# A nanobody against a Burkholderiaceae bacteriophage protein

The surface that this nanobody covers is made of β-strands and nearby loops, including the N terminus of the target, a bacteriophage protein from Burkholderiaceae. It mixes exposed hydrophobic side chains with charged ones. All structures and binding effects described here are computed predictions, not measurements.

Target sequence: MKIPGIEVGAVDPSWRMRTRPWLDMKTLKPVYSIEVREPEKKVWANIYTKDKGLMRFKTEQEAKAFFDGLKEKHHG

Starting nanobody: EVQLVESGGGLVQPGGSLTLSCAASGSTFSIDSMAWYRQAPGKKRELVAEIRGDGYTLYMDSVKGRFTISRDNAKNSVYLQMNSLRAEDTAVYYCAAGWYIGEYSSFLHWGQGTLVTVSS

Backbone model:
């Protein structure tokens, strides 16, 4: 079964954003991915990279900072 | 939409046994992983056991050898057999369902919880 995903280069930083917790089964500690949703859609998609898969952060703050950085690059 | 219904909680003596059940209904084809979590008063909710669609199981250290998670895919149900129960196992137990990618699991659907009390 596949979960909804979107490659980081295809993300529009104006989309809705939230963090999603994942349990790291090796450490039993949480890591966080970023989910995005186009305003007109109902489905949230996780950001991934083609070479490393699901994009993951140790804290929600780091995940939000990464996404905010995308806004700065696109905002110009 | 996925709905999870737990049953089997109750009062049990130390050293006793109890079986929890959780039935999933709705759009269950999207579920890859099911788990039991528990939350004791004043503590964070914690993973007890996970079972994945490929049969892989994982247990927290404190329950290994005492608890067994199992799954009946035909009934879309997950079970937790709890043996040699201790006072510290007292908690609300939650059924959870979701996805996994590699060594990461995320649970999107949660039951309402069933109380297990281990007391003399």
């Amino acid at each position: 079964m596949k979960i909804p995903g979107i490659e980081v280069g295809a993300v529009d930083p104006s989309w809705r954003m939230r963090t999603r917790p994942w349990l790291d089964m090796k450490t039993l500690k949480p890591v966080y991915s970023i989910e995005v949703r186009e305003p007109e859609k109902k489905v949230w998609a996780n950001i991934y990279t083609k070479d490393k898969g699901l994009m993951r952060f140790k804290t929600e703050q780091e995940a939000k900072a990464f996404f905010d950085g995308l806004k700065e690059k696109h905002h110009g | 939409e996925v709905q999870l219904v737990e049953s089997g909680g109750g009062l049990v003596q130390p050293g006793g046994s109890l079986t929890l059940s959780c039935a999933a209904s709705g759009s269950t084809f999207s579920i890859d992983s099911m788990a039991w979590y528990r939350q004791a008063p004043g503590k964070k909710r914690e993973l007890v056991a996970e079972i994945r669609g490929d049969g892989y199981t994982l247990y927290m250290d404190s329950v290994k050898g005492r608890f067994t998670i199992s799954r009946d895919n035909a009934k879309n149900s997950v079970y937790l057999q709890m043996n040699s129960l201790r006072a510290e196992d007292t908690a609300v137990y939650y059924c959870a369902a979701g996805w996994y990618i590699g060594e990461y699991s995320s649970f999107l659907h949660w039951g309402q919880g069933t109380l297990v009390t281990v007391s003399s």

Each round makes substitutions in the reference, meaning the best design so far, and is judged against it. Substitutions always belong to the binder, and residues are numbered sequentially along each chain, not by an antibody scheme.

## CDR3 along the target's strand

Round 1. When p.Tyr104Trp and p.Ser106Ala are introduced into the starting design, predicted binding is greatly weakened. In CDR3, Tyr104 lies against target Trp22, Asp24 and Val31 and hydrogen-bonds to target Arg56, while Ser106 hydrogen-bonds to target Arg20 and the Pro21 backbone. The variant cannot be placed reliably. Both hydroxyls are gone and the ring is larger, so either substitution could be responsible.

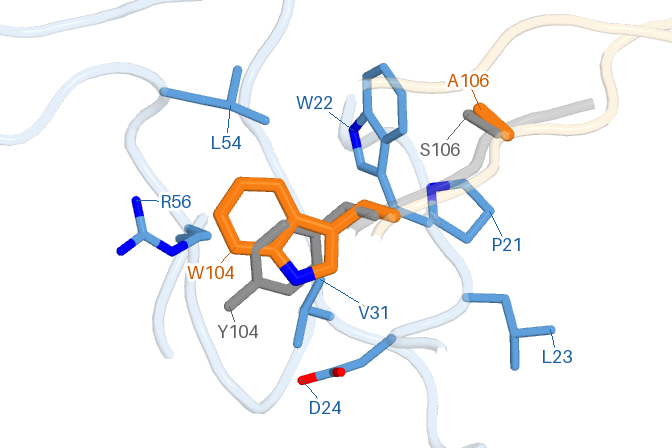
p.Tyr104Trp and p.Ser106Ala near target Pro21, Trp22 and Arg56, with old side chains gray, new ones orange and target residues blue. Here and below, any dashes link polar atoms that lie close in one sampled model; a bond that most other predictions lack is treated as absent in the text.

Round 2. The variant with p.Ile101Asp and p.Ser105Val appears, by prediction, to have far higher affinity than the reference. Binder position 101 trades contact with target Ile3 and Trp22 for a salt bridge to target Arg56. Val105 keeps the backbone hydrogen bond to target Leu23 and adds packing against target Leu23 and Met25. Charge pairing and hydrophobic burial may both contribute, and both substitutions are carried forward.

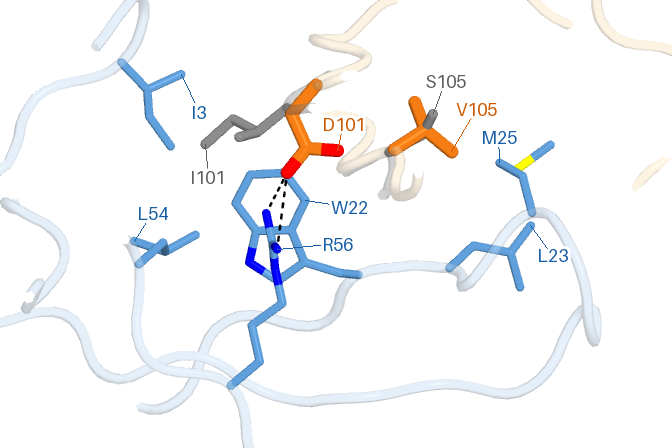
p.Ile101Asp and p.Ser105Val with target Leu23, Met25 and Arg56.

Round 3 brings p.Val105Met and p.Phe107Gln. The predicted outcome is a loss of affinity. Met105 retains the backbone bond and touches target Met25, but no longer nestles against target Leu23. Binder residue 107 only grazes target Arg20 in either form. A flexible methionine may fit less well than valine, though the glutamine could also be costly.

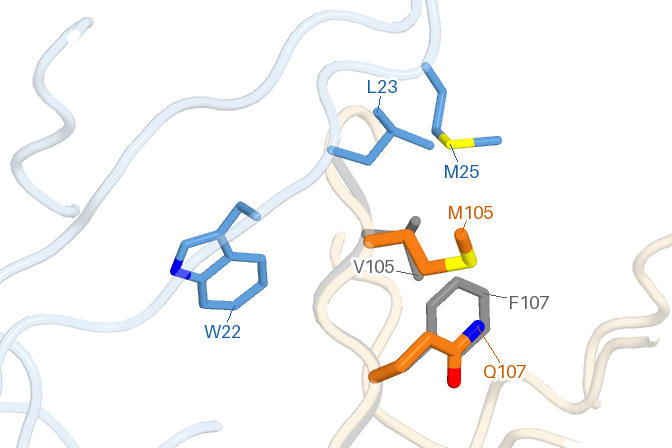
p.Val105Met and p.Phe107Gln with target Trp22, Leu23 and Met25.

## The flanks of CDR3

Round 4. With p.Ser33Asn and p.Trp99Leu in the reference, modelled binding is much weaker. The binder's Trp99 spans target Lys2, Ile3 and Trp22, of which leucine reaches only Ile3. Position 33, in CDR1, has no lasting contact before or after, so loss of the broad indole ring is the likelier cause.

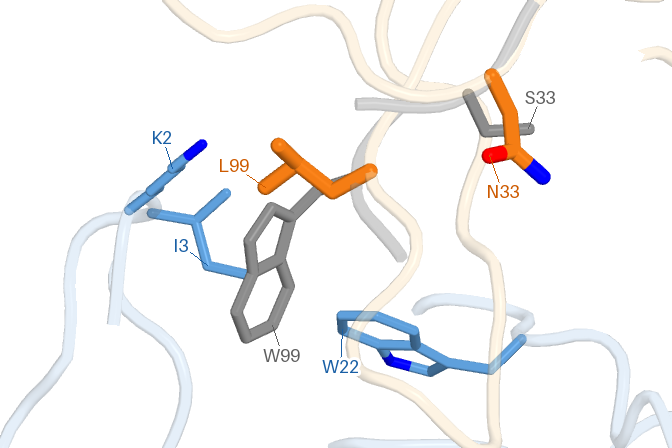
p.Ser33Asn and p.Trp99Leu with target Lys2, Ile3 and Trp22.

Round 5. The p.Phe107Lys variant's computed affinity is far lower than that of the reference. The binder's Phe107 merely brushes target Arg20, yet the variant has no dependable binding position. So light a contact does not explain the result. Lysine may repel the arginine, or the phenyl ring may support the shape of CDR3.

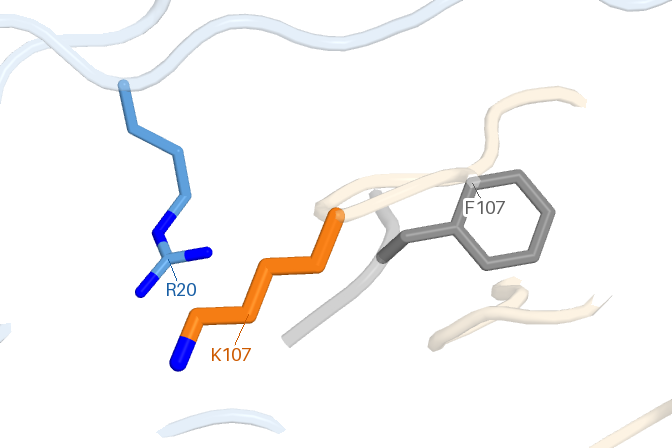
p.Phe107Lys beside target Arg20.

## Around target Arg56 and Met25

Round 6 pairs p.Asp101Tyr with p.Val105Leu. The prediction is a loss of affinity. Tyr101 gives up the salt bridge to target Arg56, instead touching target Met1, Trp22 and Leu54 and hydrogen-bonding to the backbone of the last. Leu105 loses valine's packing against target Leu23. The added contacts apparently do not make up for those lost.

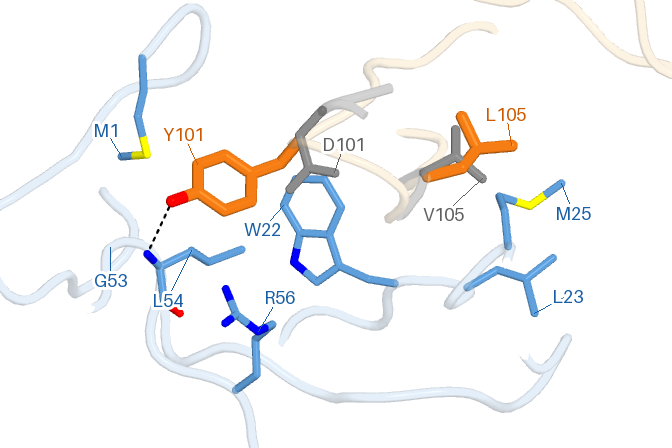
p.Asp101Tyr and p.Val105Leu with target Trp22, Leu23, Leu54 and Arg56.

Round 7. When p.Tyr56Lys and p.Asp101Glu enter the reference, predicted binding improves. The binder's residue 56, in CDR2, makes no persistent contact in either form, and Glu101 only skims target Ile3, Trp22 and Arg56, without the salt bridge. These local contacts do not explain the gain. The interface may settle differently, since binder Met60 now meets target Leu28 and binder Trp99 reaches target Pro4 and Arg20, although some other contacts lapse. Both substitutions are kept.

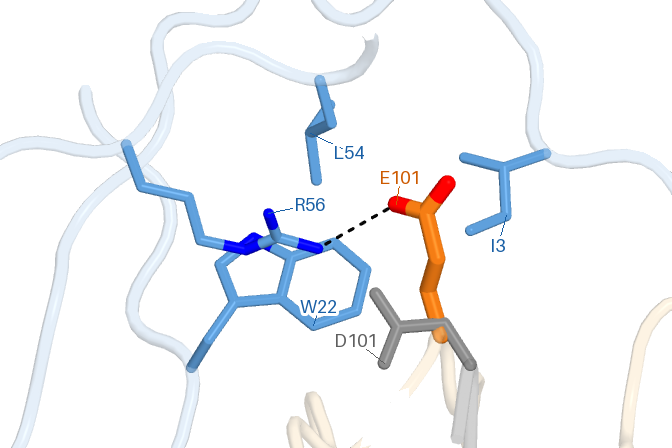
p.Asp101Glu among target Ile3, Trp22, Leu54 and Arg56.

Round 8. The p.Val105Leu variant is expected to have lower affinity than the reference. Both residues bond to the backbone of target Leu23 and touch target Met25. Elsewhere some contacts form, while the binder's Glu50, Met60 and Trp99 part from target Met25, Leu28 and Pro4, respectively. This single substitution isolates a preference for valine, perhaps because its β-branched shape favors an extended backbone more than leucine or methionine does.

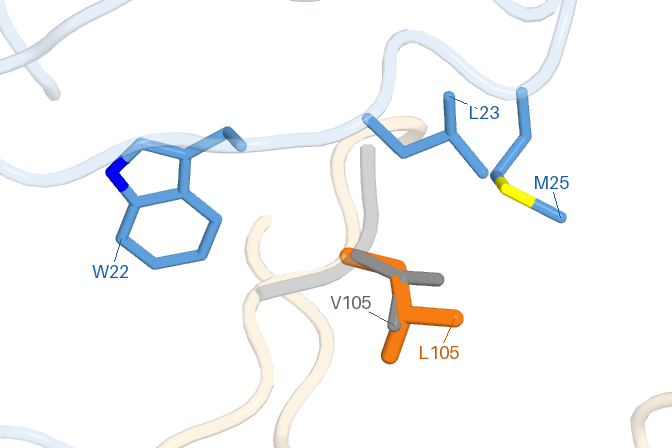
p.Val105Leu with target Trp22, Leu23 and Met25.

Round 9 combines p.Glu50Lys and p.Tyr104Glu. The computed outcome is a large loss of affinity. In the reference, Glu50 of CDR2 rests on target Met25, and Tyr104 covers target Trp22, Asp24, Val31 and Arg56. The variant yields no trustworthy complex. Replacing the ring with a carboxylate near target Asp24 is plausibly harmful, but the charge reversal in CDR2 may matter too.

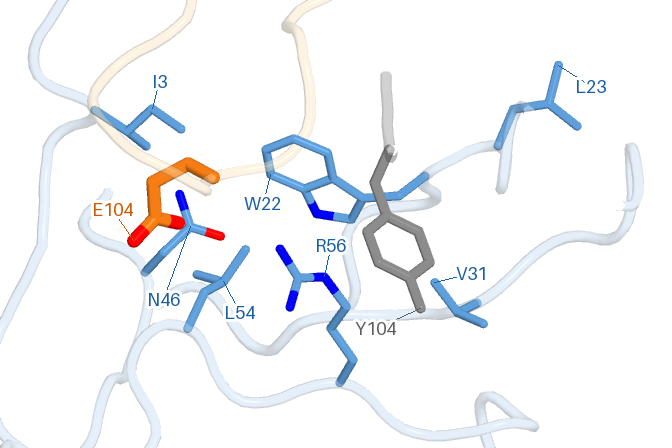
p.Tyr104Glu, with the variant overlaid on the reference's pose, near target Trp22, Val31 and Arg56.

Round 10. Introducing p.Glu101Thr and p.Leu108Asp weakens predicted binding. Thr101 lies against target Trp22, and Asp108 forms a salt bridge with target Arg20, where leucine offers nonpolar contact. Charged groups must shed water to pair, so the bridge may be worth less than the packing it replaces. Losing the acid at binder position 101 is another possible cause.

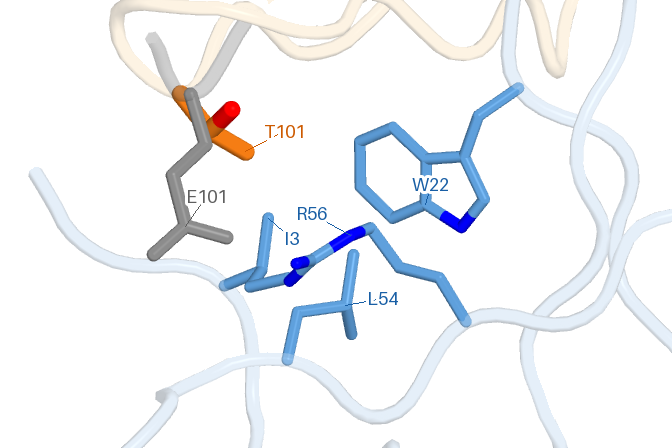
p.Glu101Thr with target Ile3, Trp22, Leu54 and Arg56.

## CDR1 and the target's N terminus

Round 11. With p.Ser30Asn and p.Ile31Val, modelled affinity seems about the same as that of the reference. Binder position 30 goes from resting on target Met1 to glancing contact with target Met1 and Lys2, and binder position 31 stays marginal. This edge appears tolerant of conservative changes, and the reference stands.

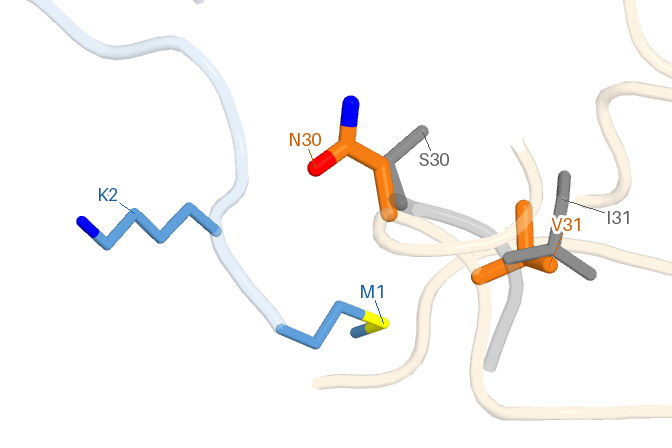
p.Ser30Asn and p.Ile31Val beside target Met1 and Lys2.

## CDR3 from target Arg20 to Lys26

Round 12 brings p.Glu101Ile and p.Ser106Pro. The predicted result is a steep loss of affinity. In the reference, Glu101 makes only light contacts, whereas Ser106 sits against target Trp22 and hydrogen-bonds to target Arg20 and Pro21. The variant has no reliable placement. Proline cannot donate hydrogen bonds, which makes it a suspect, but this pair does not separate the substitutions.

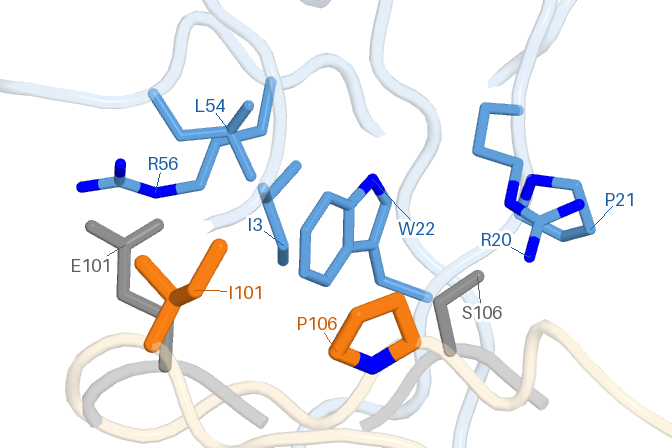
p.Glu101Ile and p.Ser106Pro with target Arg20, Pro21, Trp22 and Arg56.

Round 13. When p.Tyr100Arg is introduced, computed binding improves. The tyrosine only grazes target Ile3 and Trp22, and arginine is similarly loose against these and target Met25. Its own contacts therefore leave the gain unexplained. Neighboring binder Glu101 now packs against target Leu54, which may reflect an adjustment of the loop. This variant becomes the reference.

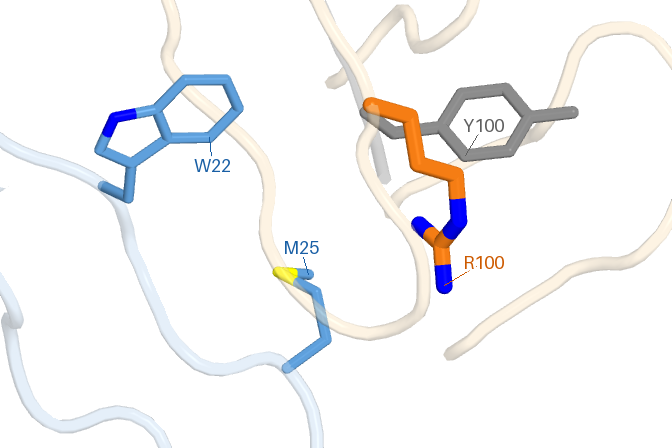
p.Tyr100Arg near target Trp22 and Met25.

Round 14. The p.Glu103Arg variant's predicted affinity roughly matches that of the reference. Either residue makes a backbone hydrogen bond to target Met25 and touches target Lys26. Arginine adds a salt bridge to target Asp24 but brings positive charge close to that lysine, so the effects may cancel. The reference keeps Glu103.

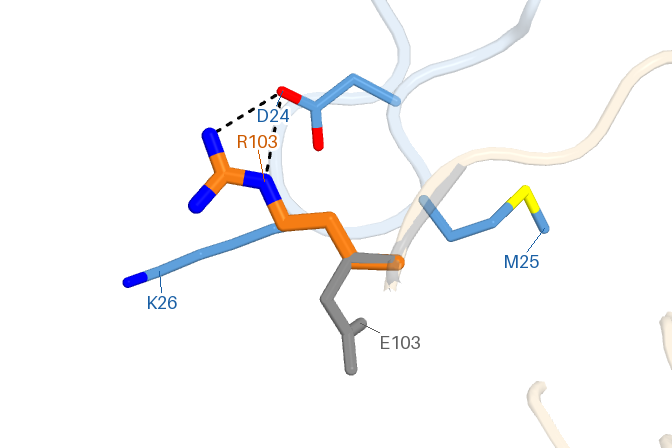
p.Glu103Arg with target Asp24, Met25 and Lys26.

Round 15 takes p.Ser106Pro alone. The modelled outcome is a large loss of affinity. Serine's hydrogen bonds to target Arg20 and Pro21 give way to a complex too uncertain to interpret. Proline is thus sufficient for a drop like that of round 12, probably because it removes both the hydroxyl and the backbone NH while constraining the chain.

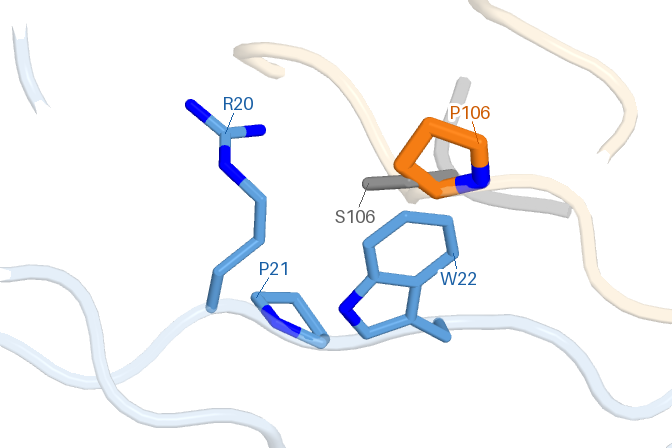
p.Ser106Pro beside target Arg20, Pro21 and Trp22.

Round 16. Once p.Trp99Glu and p.Arg100Phe are placed in the reference, predicted binding is sharply weakened. Trp99 covers target Ile3, Pro4, Arg20 and Trp22, whereas Glu99 scarcely reaches target Lys2, Ile3 and Trp22. Phe100 loses even arginine's light contacts. As in round 4, removal of the indole is the likely cause, although neither round isolates it.

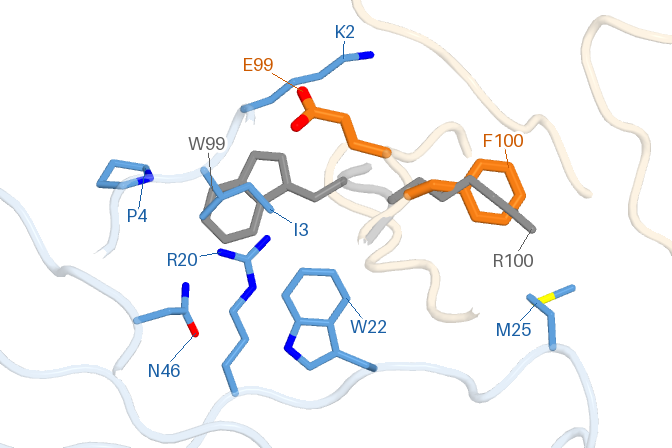
p.Trp99Glu and p.Arg100Phe with target Ile3, Pro4, Arg20 and Trp22.

Round 17. The variant with p.Glu103Asp and p.Ser106Pro has a far lower expected affinity than the reference. Glu103 ordinarily engages target Met25 and Lys26, and Ser106 the stretch from target Arg20 to Trp22, but the variant cannot be positioned with any certainty. Since the proline alone is so damaging, we learn little about the aspartate.

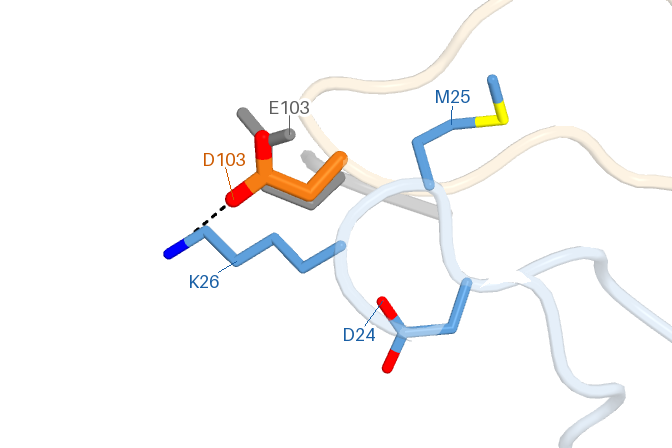
p.Glu103Asp with target Asp24, Met25 and Lys26.

## The interface as a whole

The best design overall is that of round 13. It differs from the start by p.Tyr56Lys, p.Tyr100Arg, p.Ile101Glu and p.Ser105Val, is predicted to bind far better, and has a confidently modelled interface.

Final nanobody: EVQLVESGGGLVQPGGSLTLSCAASGSTFSIDSMAWYRQAPGKKRELVAEIRGDGKTLYMDSVKGRFTISRDNAKNSVYLQMNSLRAEDTAVYYCAAGWREGEYVSFLHWGQGTLVTVSS

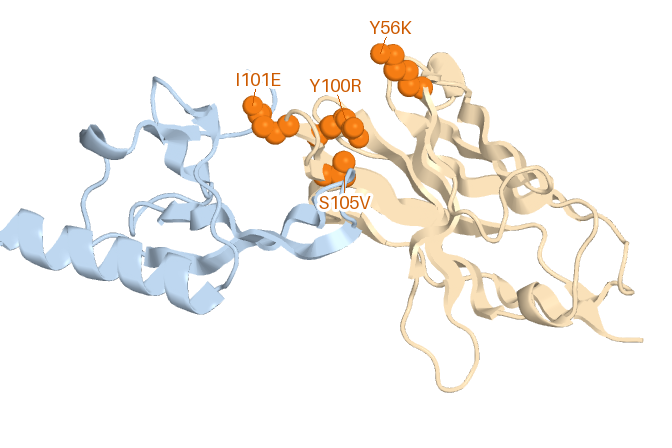
The whole final complex, with the target pale blue, the binder pale orange and side chains that differ from the start as orange spheres.

The predictions favor a CDR3 whose positions 103 and 105 pair with the backbone of target Met25 and Leu23. Around that pairing, they favor the binder's broad Trp99 ring over target Ile3 and Trp22, Tyr104 against target Trp22 and Arg56, a compact, branched Val105, and a small, hydrogen-bonding Ser106. The binder's Phe107 and Leu108 are best retained near target Arg20, and arginine is preferred to tyrosine at 100. An acid at 101 also accompanies the better designs, although the evidence there, as at 99, 104 and 108, comes only from paired substitutions.

Binder positions 30, 31 and 103 show some tolerance. The predictions argue against proline at 106, lysine at 107, longer side chains at 105 and replacement of the rings at 99 and 104. They also caution against judging a substitution by a new salt bridge alone, which on this surface can accompany a gain, a loss or no change.